# Shaping a nanobody against an Rrf2 family regulator

The target is an Rrf2 family transcriptional regulator from Verrucomicrobiota: MRISQKLDYASRAMVHLARKHDGQSVVRADDIAESEAIPSSFLAQILHELKRTGLVTSRRGKTGGWKLASAPAETTLLSVVEALEPESLGQHFDTSGDSGAAVSKTWEEVRQISREILEKHTLESMATSAEPMFYI

The starting nanobody is: QVQLVESGGGLVQAGGSLRLSCAASRSDVDIDAFGWYRQAPGKQRELVADIARSGRTYYADSVKGRFTIARDNAKNTAYLQMNSLKPEDTAVYYCNALVEEDDPELLWGQGTQVTVSS

Folding the sequences together gives this model.
Amino acid sequence: MRISQKLDYASRAMVHLARKHDGQSVVRADDIAESEAIPSSFLAQILHELKRTGLVTSRRGKTGGWKLASAPAETTLLSVVEALEPESLGQHFDTSGDSGAAVSKTWEEVRQISREILEKHTLESMATSAEPMFYI
Amino acid sequence: QVQLVESGGGLVQAGGSLRLSCAASRSDVDIDAFGWYRQAPGKQRELVADIARSGRTYYADSVKGRFTIARDNAKNTAYLQMNSLKPEDTAVYYCNALVEEDDPELLWGQGTQVTVSS
């Protein structure tokens, strides 16, 4: 599994929205970009992809912004990965050759374990862990 | 229907300057952010600079101090001033912009070639 910059930025943006989530309020894209150190044009691209997939909604105008479409506890990191880059969960290989089926079964097992890990991490759990850390 | 039109690319000697423009075809639409990206042959497209509606800017480390992004909201146009150009800056430069309409749209320009000769 390879985590792209887009997935990393999208995950930061989604956790940020989860921290601010009250069911009503929106967060401006500029505030997300500044707080999470995400380039503004790239964040705009990410937010629109997330909206297209139903993970966020937006409100237009001077008081507009972005919010999660569902409760933080109901949204997983797997949902973010599947919405933006499902191919990062691993490549499928054909089963050609004498060993192809057995090897392919092992790759599918790795893919499934990766999905299980991502499914365990909700935006709510990650938002709780987003308190300032003293290092890294 | 909104389109982005890039201009200002070309051939320049190392150490020279170019100014790229990215104009939205309509000035009556609301644009959140403009970004400039580049893609050299055999490489992935990379973000070079962007500018938020607020005026906050981002620059890739490879261009900090040499490139300056600006926007003119009245014209819905972004500019990329490129100074002290190096052969490594040779690429196709793409502009993108997010249009905030009832049906939001992420737009890309068709690209403009920048070639820096040594």
């Amino acid at each position: 599994m390879r985590i792209s910059q887009k997935l990393d930025y999208a995950s930061r943006a989604m956790v940020h929205l989860a921290r601010k989530h009250d069911g009503q309020s929106v967060v401006r894209a500029d505030d997300i970009a500044e707080s999470e150190a995400i380039p503004s044009s790239f964040l705009a691209q990410i937010l629109h992809e997330l909206k297209r997939t139903g993970l966020v909604t937006s409100r237009r105008g001077k008081t507009g912004g972005w919010k999660l479409a569902s409760a933080p506890a109901e949204t997983t990191l797997l949902s973010v990965v599947e919405a933006l880059e499902p191919e990062s969960l691993g490549q499928h290989f054909d089963t050609s050759g004498d060993s192809g089926a057995a090897v392919s079964k092992t790759w599918e097992e790795v893919r499934q374990i990766s999905r299980e890990i991502l499914e365990k991490h909700t935006l709510e759990s990650m938002a709780t862990s987003a308190e300032p850390m003293f290092y890294i | 229907q909104v389109q982005l039109v890039e201009s200002g690319g070309g051939l320049v000697q190392a150490g020279g300057s170019l100014r790229l423009s990215c104009a939205a075809s309509r000035s009556d639409v609301d644009i959140d952010a403009f970004g400039w990206y580049r893609q050299a042959p055999g490489k992935q497209r990379e973000l070079v600079a962007d500018i938020a509606r607020s005026g906050r800017t981002y620059y890739a480390d490879s261009v900090k101090g040499r490139f300056t992004i600006a926007r003119d909201n009245a014209k819905n146009t972004a500019y990329l001033q490129m100074n002290s150009l190096k052969p490594e800056d040779t690429a196709v430069y793409y502009c993108n912009a997010l249009v905030e309409e009832d049906d939001p749209e992420l737009l890309w320009g068709q690209g403009t070639q920048v070639t820096v000769s040594s």

The site centers on a target helix carrying S40, S41, A44, Q45, H48 and K51, with P39 just ahead of it. It is flanked by an acidic helical patch, D30 and E34, and by strands and a loop spanning S58 to W66. Numbering is sequential along each chain, with no antibody scheme, and substitutions are always in the binder. Nothing here is measured: structures and outcomes alike are computed predictions.

## CDR3 and the target's strands

Step 1 is E100W+P104S, which is predicted to benefit binding. Binder E100 has no steady partner, whereas the broad tryptophan ring lies against target S58, R60 and W66. Serine turns the proline's glancing contact into a hydrogen bond with target K51. Either could account for the gain, and both enter the working design.

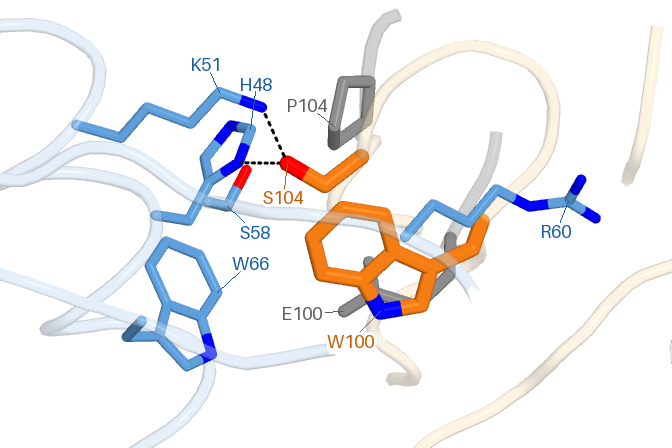
E100W+P104S, with old side chains gray, new ones orange, and target H48, K51, S58, R60 and W66 blue. Dashes in these pictures mark polar contacts in a single prediction; the text counts only contacts that most of the models share.

After step 2, L98N, the modelled interface is about as stable as before. Asparagine keeps target A44 but loses H48 and W66, while binder W100 shifts toward target G61, G64 and G65, perhaps compensating. The working design keeps leucine.

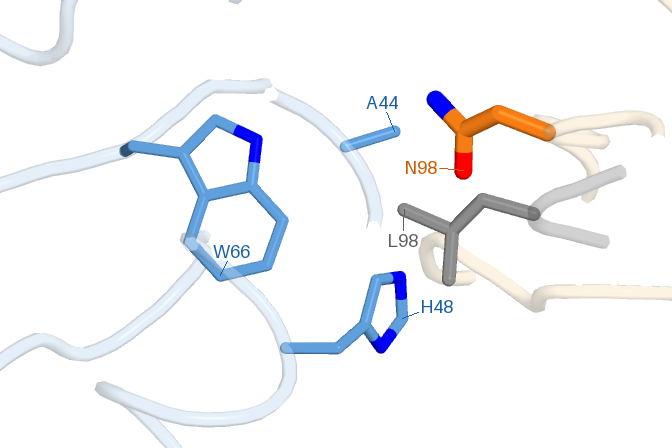
L98N beside target A44, H48 and W66.

## Around the central helix

Step 3, G35H+A52Q+R56M+Y58L, brings a large decline in predicted affinity, and the nanobody cannot be placed reliably. Methionine cannot reproduce the arginine's salt bridge to target D30, and two small residues near target S40 and S41 grow bulkier, so there are several suspects.

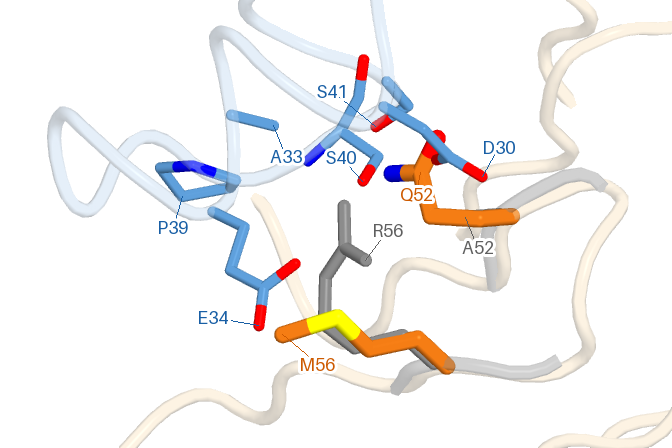
R56M and A52Q overlaid on the earlier pose, near target D30, E34, P39 and S40.

For binding, step 4, A33G+L106I, is predicted to be detrimental. Glycine gives up the methyl group resting on target S40, and binder S54 and R56 lose their bonds to target D30. Isoleucine retains target Q45 and H48, which casts suspicion on the glycine without isolating it.

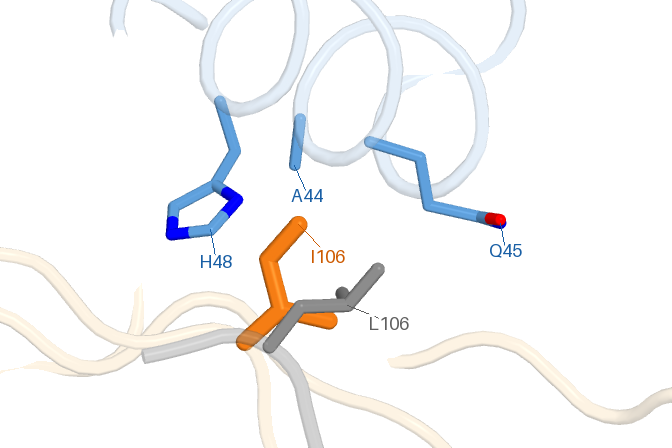
L106I against target A44, Q45 and H48.

Step 5, D30N+S54D+L98N+L106I, makes the modelled interface more stable. Binder I106 adds target A44 to its packing, binder W100 bonds to the backbone of target G61, and binder D32 pairs with target R28, though close to target D30. Binder N30 has no steady partner. There are apparent costs: binder D54 sits near the like charge of target E34, binder R56 loses its salt bridge, and binder N98 packs less than leucine. All four substitutions carry forward, with no single one credited.

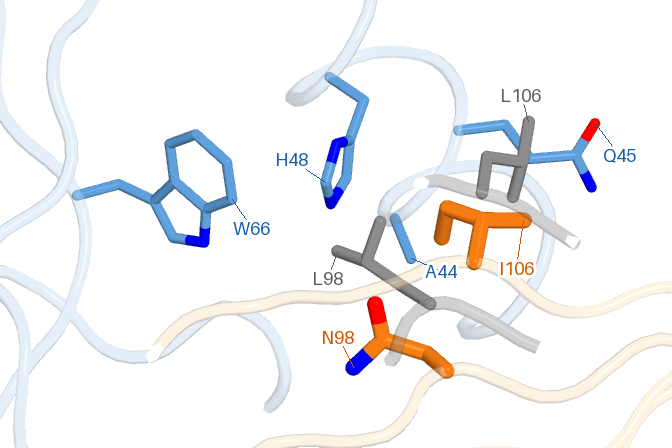
L106I and L98N with target A44, Q45, H48 and W66.

With step 6, G35F+R56I, predicted affinity falls far below the working design's, and no dependable complex emerges. Isoleucine cannot supply the arginine's hydrogen bonds to target S40 and the D30 backbone, and phenylalanine may crowd target S41.

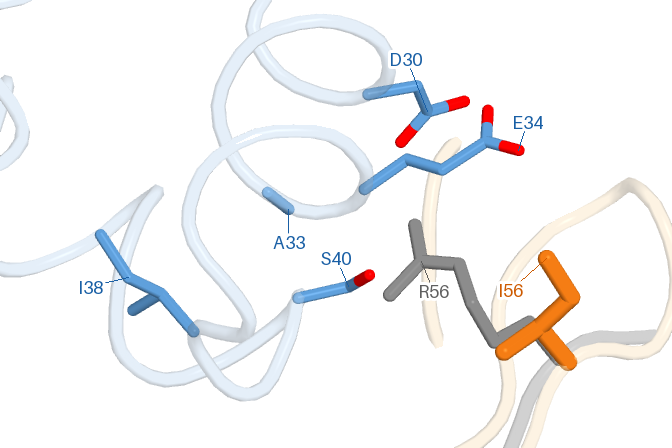
R56I overlaid on the earlier pose, near target D30, A33, E34 and S40.

Step 7 is G35R alone, predicted to be very harmful to binding. The glycine only grazes target S41, yet with arginine the binding orientation becomes uncertain. Given the histidine and phenylalanine variants, I infer that there is little room here.

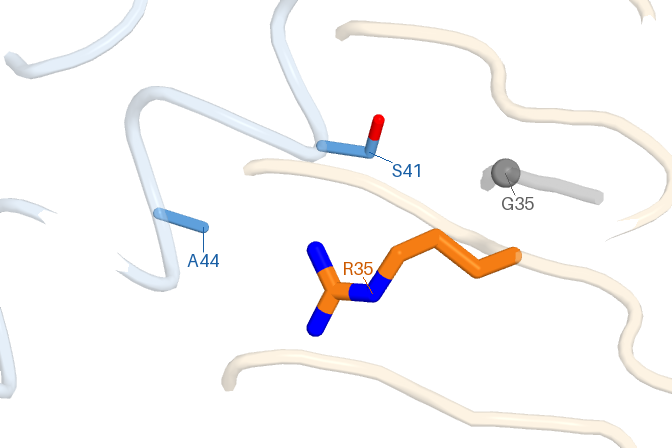
G35R near target S41 and A44.

After step 8, N30D+A52K+Y58F+E105I, the interface is expected to be far less stable, and its geometry is unresolved. Lysine may be too long for the alanine's place beside target D30 and S40, despite a suitable charge, but the other substitutions could contribute.

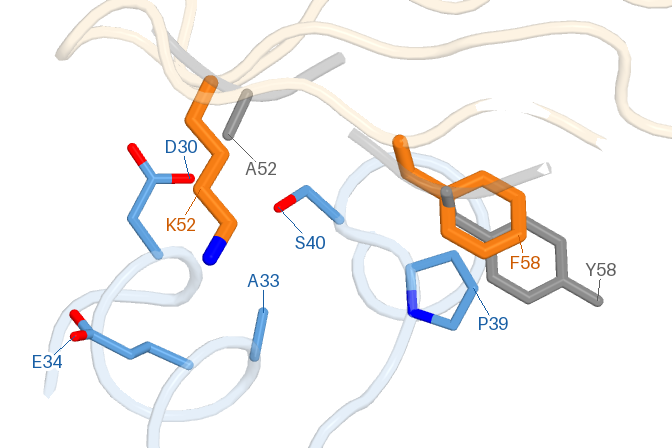
A52K and Y58F near target D30, E34, P39 and S40.

## The CDR3 tip and its neighbors

Step 9, G35S+D103T, sharply lowers predicted affinity. Serine gains a hydrogen bond to target S41, but binder D50 stops packing there. Threonine bonds to target W66, giving up the aspartate's salt bridge to target K51 and contacts with S58 and R60. The new hydrogen bonds apparently fail to repay those losses.

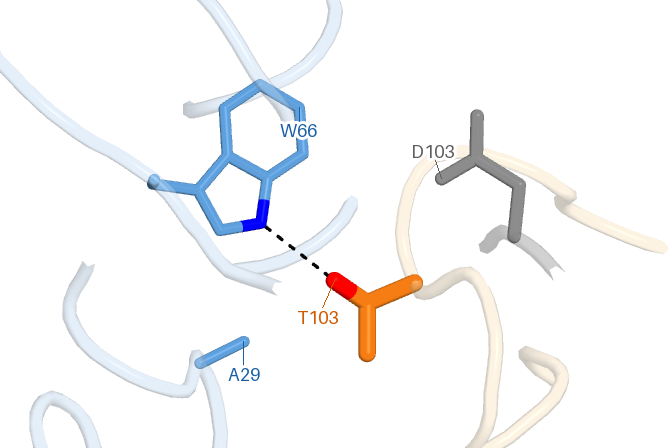
D103T with target A29 and W66, the old binder overlaid on the new pose.

As far as binding goes, step 10, D102K+S104R, is predicted to be strongly detrimental, leaving no trustworthy placement. In the working design, D102 pairs with target R60 and S104 fits against target H48 and W66. Positive charges probably suit this basic surface poorly.

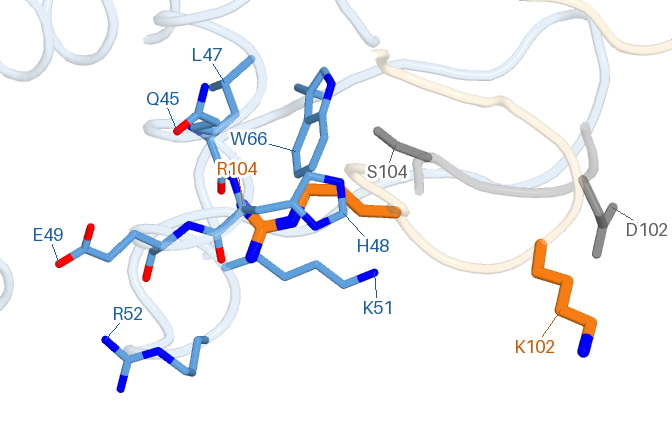
S104R and D102K overlaid on the earlier pose, with target H48, K51, R52 and W66.

Step 11, R53S+R56K+W100L+I106L, leaves the modelled interface much less stable. Binder S53 and K56 find polar partners in target D30 and E34. However, binder L100 only brushes target G61, losing the tryptophan's backbone hydrogen bond and packing, and binder L106 loses target A44.

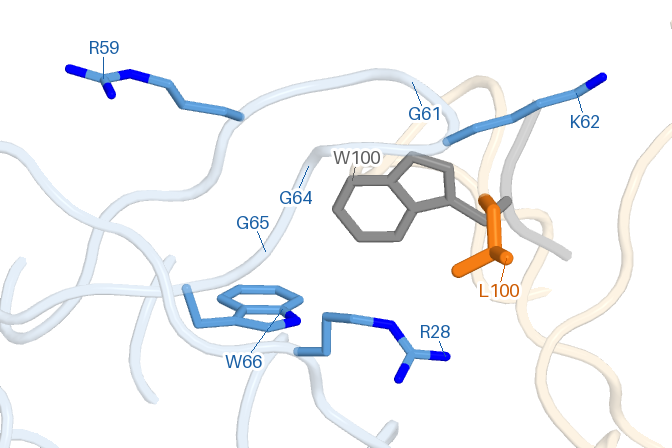
W100L beside target G61, G64, G65 and W66.

Predicted affinity also drops steeply in step 12, A33V+Y58F+W100Q+I106L. Three of these positions keep their packing partners, but glutamine makes only passing contact with the target loop, and binder D50 loses a hydrogen bond to target S41. This again suggests that the tryptophan matters, although it is never replaced alone.

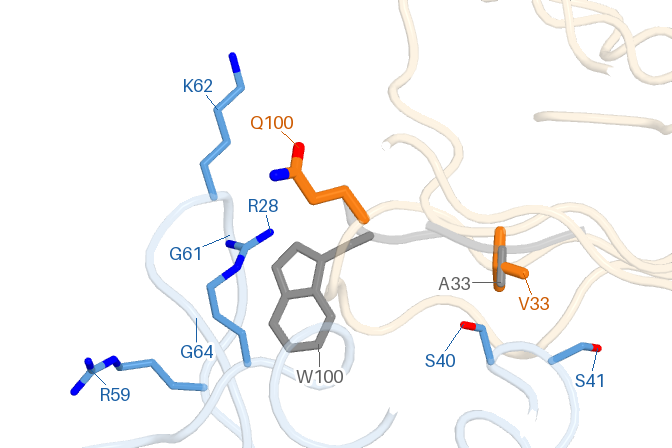
W100Q and A33V with target S40, S41, G61 and K62.

## The base of CDR3 and the helix face

Step 13, A52L+N96D, is expected to damage binding severely, and no convincing arrangement is found. Both original residues lie at the edge of contact, near target S40 and S41 respectively. Added bulk or a poorly solvated charge could be responsible.

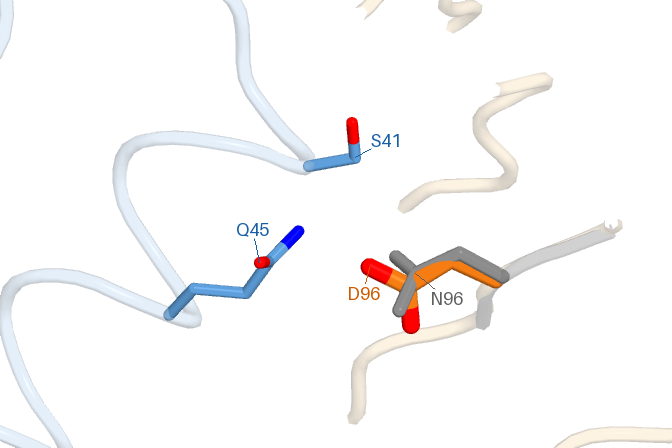
N96D overlaid on the earlier pose, near target S41 and Q45.

After step 14, N96F+N98D+D102Y+I106K, the predicted interface is far less stable and poorly defined. Charges replace side chains that rest on target A44, Q45 and H48, and tyrosine cannot keep the salt bridge to target R60. Any of these, or the bulky phenylalanine, might contribute.

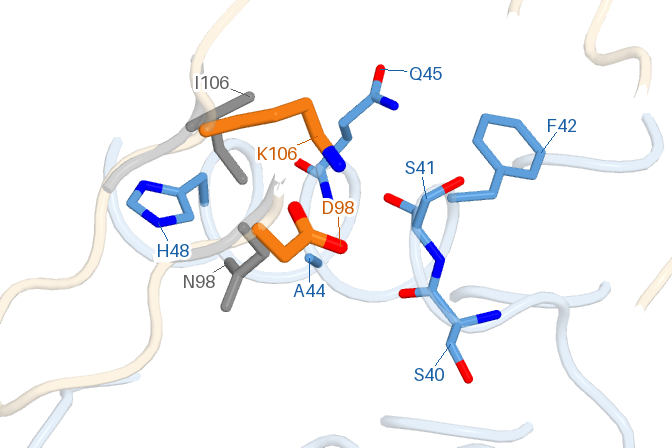
I106K and N98D overlaid on the earlier pose, facing target S41, A44, Q45 and H48.

Step 15, A33F+D102G, gives a large decline in computed affinity. Phenylalanine extends its packing to target A44. Glycine keeps the backbone bond to target G61 but loses the salt bridge and packing with R60, while binder W100 loses its own bond to that loop.

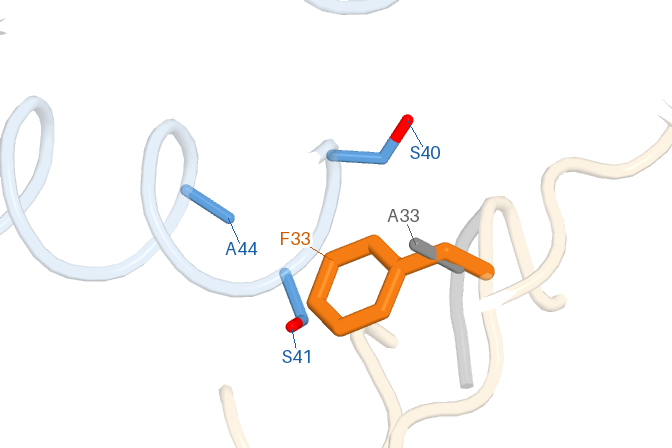
A33F against target S40, S41 and A44.

## The rim and CDR2

Step 16, D32L, is predicted to be beneficial for binding and joins the working design. The aspartate pairs with target R28 but also lies near target D30, while leucine makes no steady contact. Relief of repulsion, or of the cost of desolvating a charge, may outweigh the lost salt bridge.

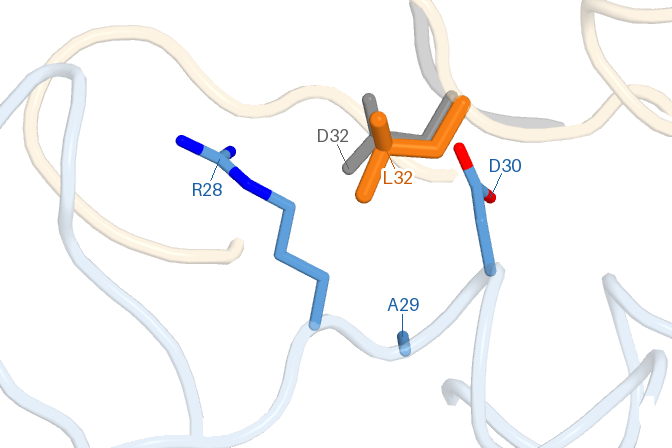
D32L near target R28, A29 and D30.

Step 17, E105D, makes the modelled interface less stable. The glutamate scarcely reaches target H48, so direct contacts explain little. Binder W100 loses its hold on target G61, G64 and G65, suggesting an effect through the shape of CDR3.

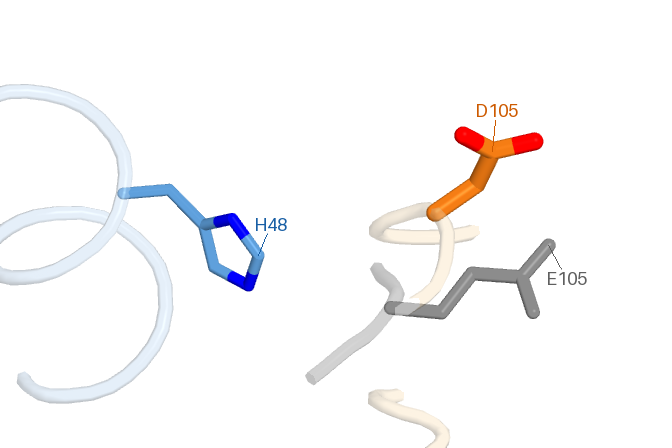
E105D near target H48.

Step 18, L32I+D50S+D54K+I106T, greatly reduces predicted affinity, with no reliable docking. Binder D50 hydrogen-bonds to the backbone of target S40 and S41, at a helix start where a carboxylate is well suited. Serine may be a poor replacement, though the other changes could share the blame.

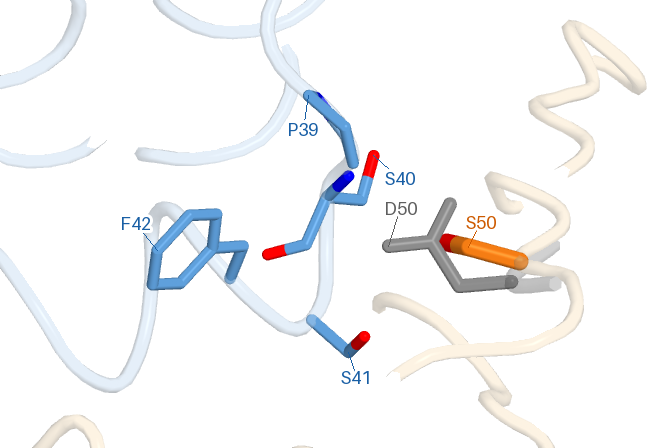
D50S beside target P39, S40, S41 and F42.

## The whole interface

The best design comes from step 16 and carries D30N+D32L+S54D+L98N+E100W+P104S+L106I. Its interface is confidently modelled, and it is predicted to bind far better than the start.

Its sequence is: QVQLVESGGGLVQAGGSLRLSCAASRSDVNILAFGWYRQAPGKQRELVADIARDGRTYYADSVKGRFTIARDNAKNTAYLQMNSLKPEDTAVYYCNANVWEDDSEILWGQGTQVTVSS

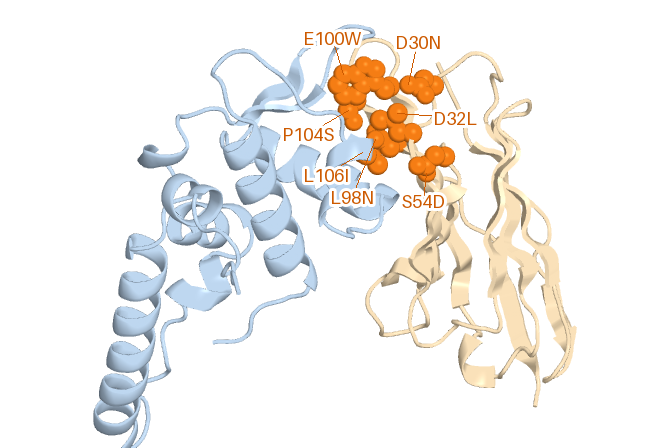
The final complex, with the target pale blue, the binder pale orange and side chains that differ from the start as orange spheres.

The predictions favor a binder that meets target S40 and S41 with hydrogen bonds from D50, Y37 and R56, and covers target P39 with L47 and Y58. Along the helix, they favor uncharged packing from binder A33, N98, I106 and W108. At the target's strands and loop, they favor a large aromatic at binder position 100, acids at 102 and 103 facing target R60 and K51, and a small polar residue at binder 104 beside target H48.

They also favor keeping binder G35 and E105, and leucine over aspartate at 32, each supported by a single substitution. Combined substitutions argue more tentatively against bulk at binder position 52, charge at 96, 98 or 106, and positive residues at the CDR3 tip.